Fitting a nanobody to the strands of a DUF4426 domain

The target, a DUF4426 domain-containing protein from Pseudomonadota, offers a site built mostly of strands, where lysine and arginine mix with acidic, small polar and nonpolar residues. A binder must cover the nonpolar surface without burying charges or hydrogen-bonding groups that lack partners. Every structure and binding outcome described here is computed, not measured.

Target sequence: MIAFFTAILFGLGASAAELAQQSSQAGGVTVRVKPADVSGKAATWSFQVVLDTHSGDLSDDLAAAAVIVDAGGKKYSAVGWEGDAPGGHHRKGVLRFKAPSPRPHSIELRIQRPGEAAPRAFRWQLK

Starting nanobody: QVQLQESGGGLVQAGSSLRLACAATGSNLRISVMGWYRQAPGKQRGMVAIIFRNGVTAYADSVKGRFTISRDNAKNTVYLQMNSLKPEDTATYYCHAEGYRDRYGEIEELNYWGQGTQVTVSS

This is the structural model for those sequences.
């Protein structure tokens, strides 16, 4: 018996191309974000986030700092951050959200870094 | 690496209750989200209820007010209390877990599914 408990490849593979990593460099801090599963069948959404700096200290409370905004202006707060604790020059982890419902056709992830006047904004078009 | 063990399914009359349980076991893995999905013959698998490690929940509209999800983080176990069962709740119920691990300095996101447990609700 061959039991396949792996993810169905065709659906996720097709969606991955529109979900390219995005990057924001400002104030000596680089923030990179890559969405994972944002398909219409996903009940949760996740974003892989990496922060890098050559100086300073990455003290962000990323769960509190992050929000998804849809085209209609509705906001969805992050449920949590699973990754490196605040501090240091490099942090990586996953931001998790309840999947927005109904599924939007475009989203903006905003991350408000401490001391920055405007949030870092990352945008994707969704099918 | 992670195994999901479901229990609690069965055949019951409409209006009855059932409680499903699912335990996740495995090595050095943080389970972020656990939940239950269901699939009736000829239909797509759909979310029933999910619960995040911090206790935040979400439910399908069709089960709100009747089903309650809970979890024991120390045991990596999720429970689904199903009350006021209806014939349309008949399906195979699958436990699902989302987690991550650090593999060679990289965060790898993981998804695991149970084998499924049958719930049959007769009229």
């Amino acid at each position: 018996m061959i039991a396949f408990f792996t993810a169905i490849l065709f659906g996720l593979g097709a969606s991955a191309a529109e979900l390219a990593q995005q990057s924001s460099q400002a104030g000596g801090v680089t923030v990179r974000v890559k969405p994972a599963d944002v398909s219409g069948k996903a009940a949760t959404w996740s974003f892989q986030v990496v922060l890098d700096t050559h100086s300073g200290d990455l003290s962000d409370d990323l769960a509190a700092a992050a929000v998804i905004v849809d085209a209609g202006g509705k906001k969805y707060s992050a449920v949590g951050w699973e990754g490196d604790a605040p501090g240091g020059h490099h942090r990586k982890g996953v931001l998790r959200f309840k999947a927005p419902s109904p599924r939007p056709h475009s989203i903006e992830l905003r991350i408000q870094r401490p001391g920055e006047a405007a949030p870092r904004a990352f945008r994707w078009q969704l099918k | 690496q992670v195994q999901l063990q479901e229990s609690g399914g069965g055949l019951v009359q409409a209006g009855s209750s059932l409680r499903l349980a699912c335990a996740a076991t495995g090595s050095n893995l943080r389970i972020s989200v656990m939940g239950w999905y269901r699939q009736a013959p000829g239909k797509q698998r759909g979310m029933v209820a999910i619960i995040f490690r911090n206790g935040v929940t979400a439910y399908a509209d069709s089960v709100k007010g009747r089903f309650t999800i809970s979890r024991d983080n120390a045991k990596n176990t999720v429970y689904l209390q199903m009350n006021s069962l209806k014939p349309e709740d008949t399906a195979t119920y699958y436990c699902h877990a989302e987690g991550y691990r650090d593999r060679y300095g990289e965060i790898e996101e993981l998804n695991y599914w149970g084998q499924g447990t049958q719930v049959t609700v007769s009229s």

Residues are numbered sequentially along each chain, not by an antibody scheme. Every swap is in the binder and is made on the working design, the best so far.

The first candidate combines V33W in CDR1 with F52N and N54D in CDR2. V33 rests on target T44, F52 lies against target T44, V79, R96 and K98, and N54 hydrogen-bonds to the target backbone at V79. Predicted affinity falls far below the starting design's, and the swaps are dropped. No reliable pose emerges. Losing a broad aromatic surface and an amide hydrogen donor could both hurt, as could the bulk of tryptophan.

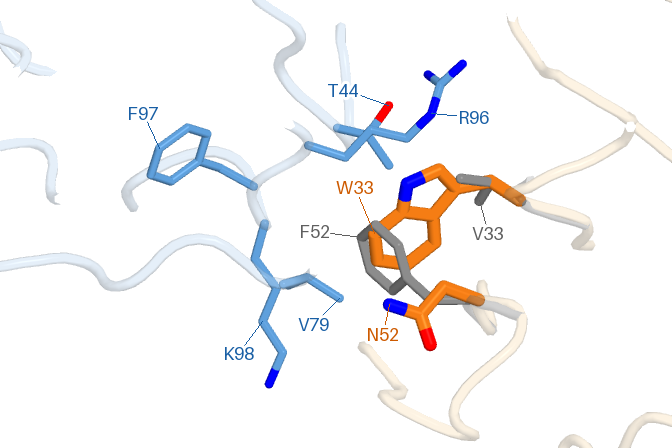
F52N and V33W laid onto the earlier pose near target T44, V79, R96 and K98, with old side chains gray, new ones orange and target residues blue. These views use one predicted model apiece and draw its polar contacts as dashes; only those that persist from model to model count as bonds in the text.

The next candidate carries A58D in CDR2 and G99S in CDR3. A58 has no steady contact, and G99 only grazes target R96. With these swaps the complex is expected to be more stable, and this becomes the working design. D58 packs against target K98, S99 still only grazes R96, and binder Y100 gains a hydrogen bond to the backbone of target E82. An acid beside a lysine is plausibly favorable, although no salt bridge appears and neither swap is tested alone.

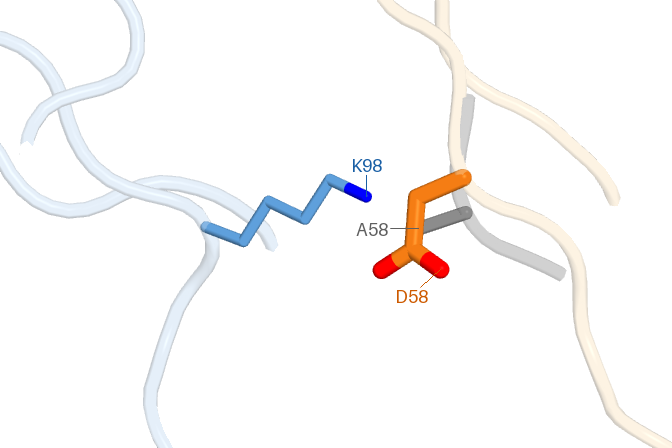
A58D beside target K98.

E98D, D102N and E109L all trim acidic side chains in CDR3. E98 hydrogen-bonds to target T44 and forms a salt bridge with R96, D102 pairs with target K92, and E109 touches target A36 and also pairs with R96. The candidate is predicted to bind more tightly, and all three swaps are carried forward. D98 keeps the R96 bridge, N102 hydrogen-bonds to K92, L109 packs on target D37, and binder F52 now reaches target F97. Perhaps one acid suffices for R96, and shedding the others lowers the cost of stripping away water.

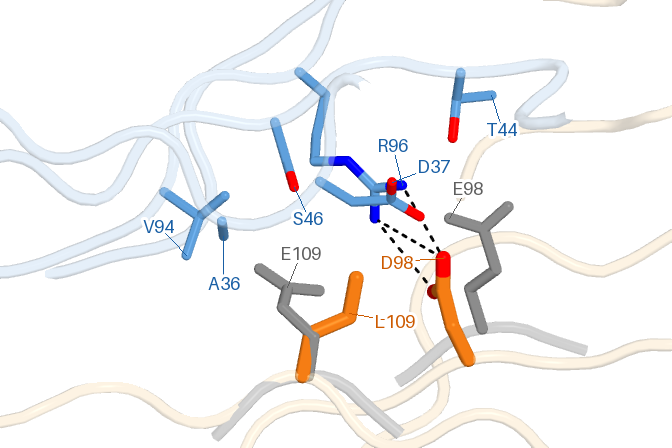
E109L and E98D among target A36, D37, T44 and R96.

N102R and Y104G follow in the same loop. N102 hydrogen-bonds to target K92, while Y104 has no steady partner. The pair appears neutral for predicted binding, so the working design stands. R102 forms a salt bridge with target D84 and bonds to the K92 backbone, but binder L109 loses target D37. The gains and losses may simply cancel.

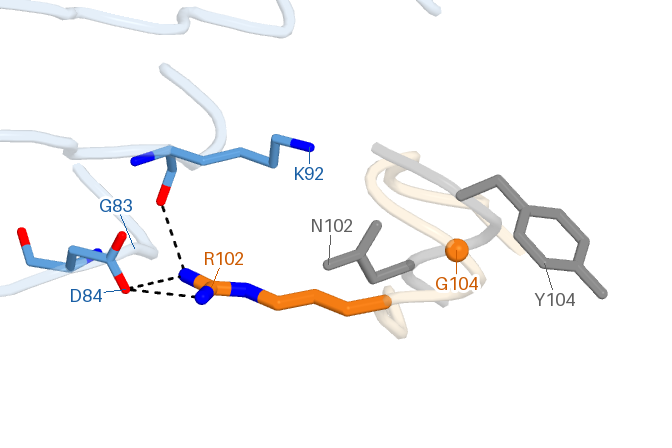
N102R and Y104G near target D84 and K92.

Next come S32D in CDR1, F52S and Y100E. S32 hydrogen-bonds to target E82 and R96, F52 covers the patch around target V79, and Y100 packs on target V94 and R96, hydrogen-bonding to the latter. Following these swaps, modelled binding is severely impaired, and they are discarded. The binder finds no dependable pose. Two rings are gone and two acids arrive near target E82, so lost packing and repulsion are both plausible causes.

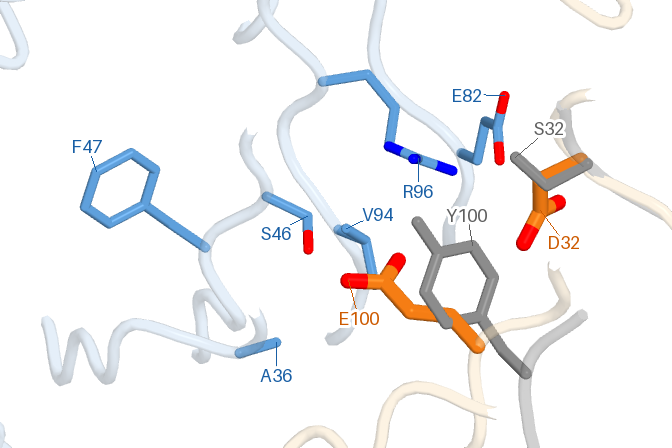
Y100E and S32D laid onto the earlier pose near target E82, V94 and R96.

Another candidate pairs N54Y with N102G, replacing the amides that bond to the target's V79 backbone and to K92. Predicted affinity is greatly diminished, and the working design is kept. Y54 only brushes target W81 and E82, and G102 has no steady contact. Binder F52, G105 and L109 also lose their holds on target F97, K92 and D37, respectively. The amides may help position both loops.

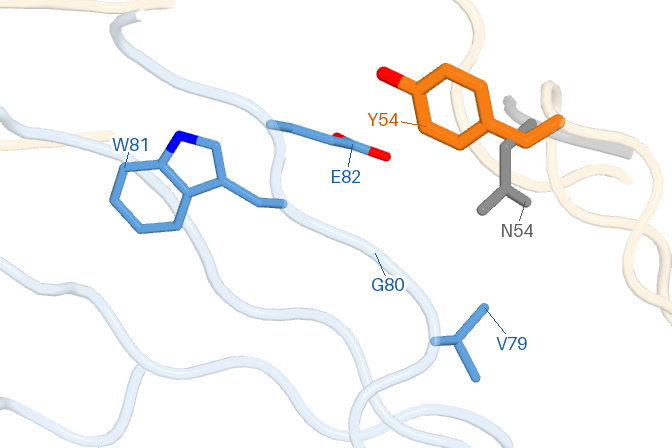
N54Y beside target V79, W81 and E82.

R53Y and N54V alter neighbors in CDR2. R53 scarcely reaches target E82, and N54 makes its bond to the target's V79 backbone. The resulting complex is expected to be less stable, and neither swap is kept. Y53 is as marginal as the arginine was, while V54 merely skims V79. The missing hydrogen bond is the likelier cause, since valine, like the aspartate tried earlier, has no side-chain donor, and tyrosine holds its own much farther out.

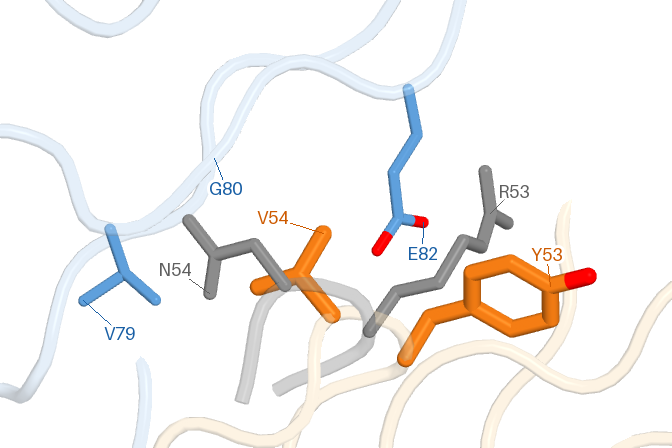
N54V and R53Y near target V79, G80 and E82.

The next set is F52D, Y100I and I107S. F52 covers the target's V79 patch, Y100 lies on target V94 and R96, and I107 packs on target Q48, K92, G93 and V94, with a backbone hydrogen bond to Q48. This candidate is predicted to bind far more loosely and is set aside. Its placement is uncertain. All three side chains shrink, probably leaving too little surface to cover the strands.

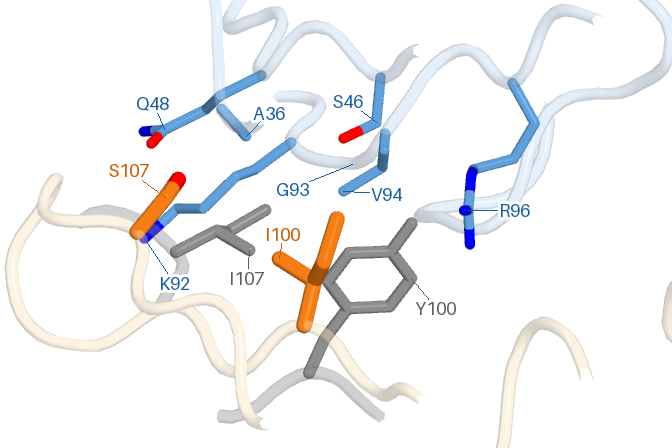
I107S and Y100I laid onto the earlier pose near target Q48, K92, V94 and R96.

F52V and T57W both fall in CDR2. F52 touches target T44, V79, R96, F97 and K98, and the backbone of T57 hydrogen-bonds to target K98. In the calculations the pair badly compromises binding, so it is dropped. No convincing pose results. Valine is nonpolar but may be too short to replace the ring, and tryptophan could crowd the backbone bond.

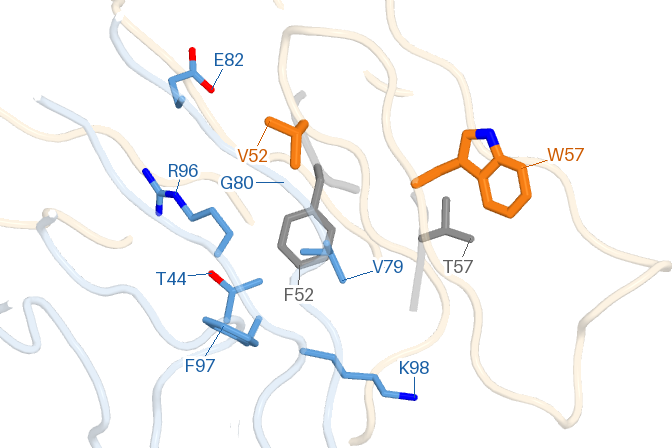
F52V and T57W near target T44, V79, F97 and K98.

F52D returns with D98V and N102R. The outgoing residues supply the packing around target V79, the salt bridge to target R96 and the hydrogen bond to target K92. After these swaps the complex shows much poorer predicted binding, and the working design stays. The pose cannot be trusted. Because R102 was tolerated earlier, suspicion falls on losing the ring, the acid or both.

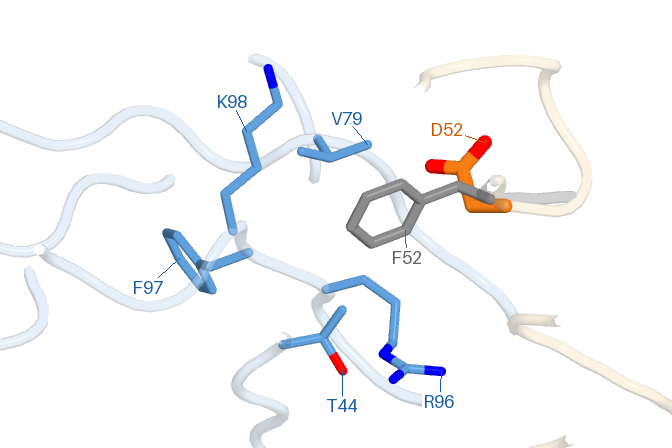
F52D laid onto the earlier pose near target T44, V79, R96 and K98.

Another candidate brings V33Y, Y100V and G105Y. V33 rests on target T44, Y100 on target V94 and R96, and the G105 backbone bonds to target K92. Computed affinity is lower than the working design's, and the swaps are left behind. Y33 adds a hydrogen bond to T44 and V100 packs on target E82 and V94, but Y105 has no steady contact. Binder S32, F52 and position 100 all lose R96. New bonds from binder N102 to target D84 and the K92 backbone apparently do not make up the difference.

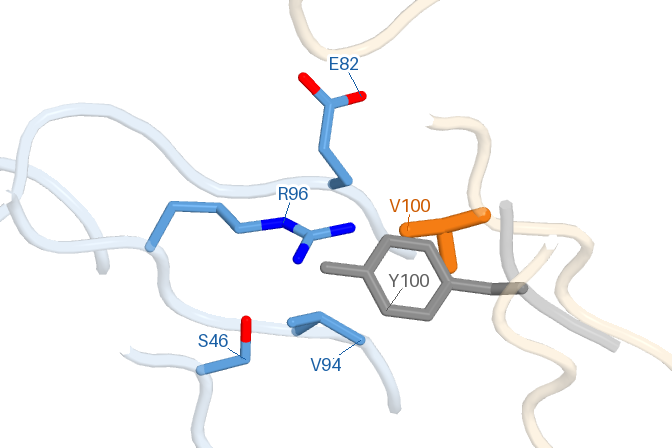
Y100V among target S46, E82, V94 and R96.

S32Q, D98Q and L109F come next. S32 bonds to target E82 and R96, D98 pairs with R96, and L109 leans on target D37. With them the complex is expected to be much less stable, and none is retained. No clear pose is found. Glutamine cannot form the salt bridge that both glutamate and aspartate made at 98, and three larger side chains may also crowd the interface.

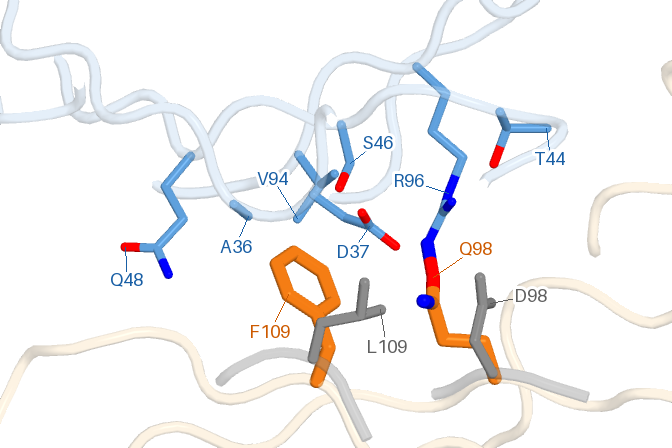
L109F and D98Q near target D37, T44 and R96.

L29F in CDR1 and E108G in CDR3 replace residues with no steady target contact. The candidate is predicted to bind more tightly and becomes the working design. Neither new residue engages the target either. Binder S32, V56 and Y100 gain packing on target E82, K98 and A36, respectively, while S32 and F52 lose target R96 and V33 loses target T44. The contacts do not readily explain the gain, which may reflect how the loops settle.

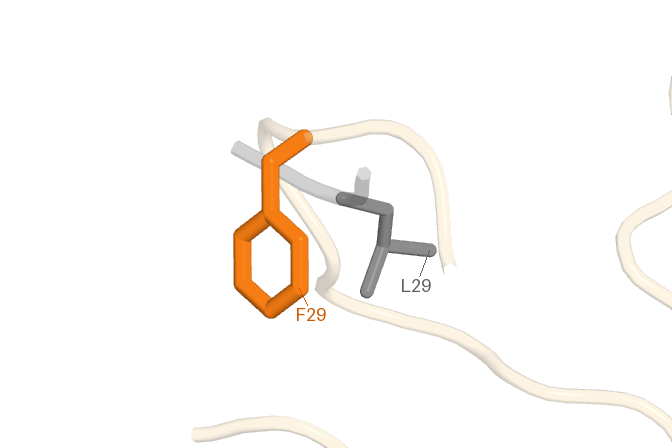
L29F with the old binder laid onto the new pose and no target residue close enough to draw.

S32N, F52L and S99Y are then tried together. S32 bonds to and packs on target E82, F52 lies on target T44, V79, F97 and K98, and S99 just brushes target E82 and R96. The swaps appear to weaken predicted binding sharply and are discarded. The model yields no credible pose. Leucine lacks the flat face of phenylalanine, and there may be little room at 32 or 99.

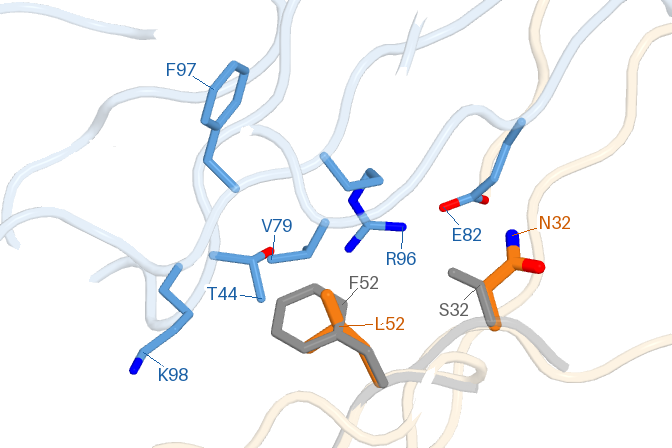
F52L and S32N laid onto the earlier pose near target V79, E82, F97 and K98.

F52Y and Y100R change two aromatic residues. F52 occupies its usual patch, while Y100 spans target A36, S46, E82, V94 and R96 and has a backbone hydrogen bond to E82. Following the swaps, modelled binding is greatly impaired, and the working design is unchanged. Again no pose is reliable. R100 could be repelled by target R96, and the added hydroxyl at 52 may not fit, but the effects cannot be separated.

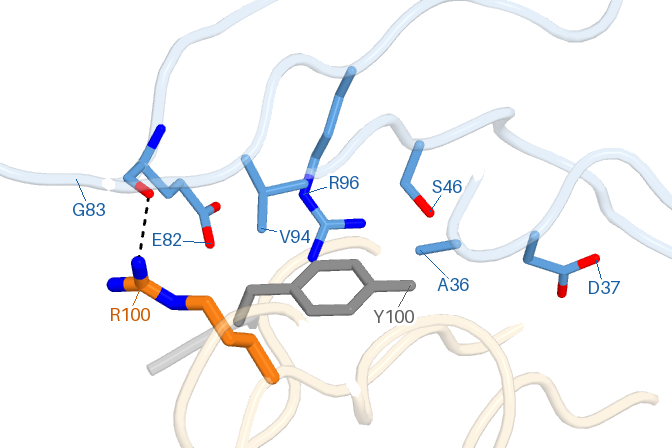
Y100R near target A36, E82, V94 and R96.

The best design overall carries L29F, A58D, E98D, G99S, D102N, E108G and E109L. It is predicted to bind far better than the starting nanobody, with a confidently modelled interface.

Final nanobody: QVQLQESGGGLVQAGSSLRLACAATGSNFRISVMGWYRQAPGKQRGMVAIIFRNGVTDYADSVKGRFTISRDNAKNTVYLQMNSLKPEDTATYYCHADSYRNRYGEIGLLNYWGQGTQVTVSS

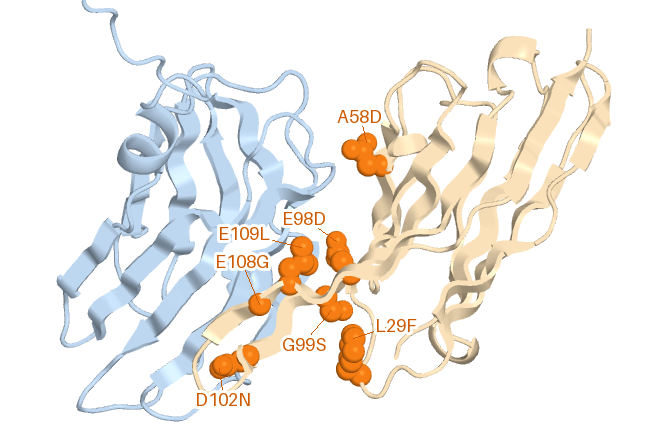
The whole final complex, with the target pale blue, the binder pale orange and side chains that differ from the start as orange spheres.

Against this target, the predictions favor two aromatic anchors on the binder: F52 over target T44, V79, F97 and K98, and Y100 over target V94, R96 and their neighbors. Every candidate replacing either fares worse, though always alongside other swaps. The favored polar partners are a small S32 for target E82, the N54 amide for the target's V79 backbone, and an acid at 98 for target R96. Binder V56, the T57 backbone and D58 meet target K98, while I107 and the G105 backbone hold the region around target K92, and framework M47 and I50 cover target A43.

The predictions argue against shrinking or charging the anchors, enlarging S32, replacing N54 or neutralizing position 98. They leave more freedom at 102, 104, 108 and 109, and suggest that extra salt bridges need not improve on a well-packed interface.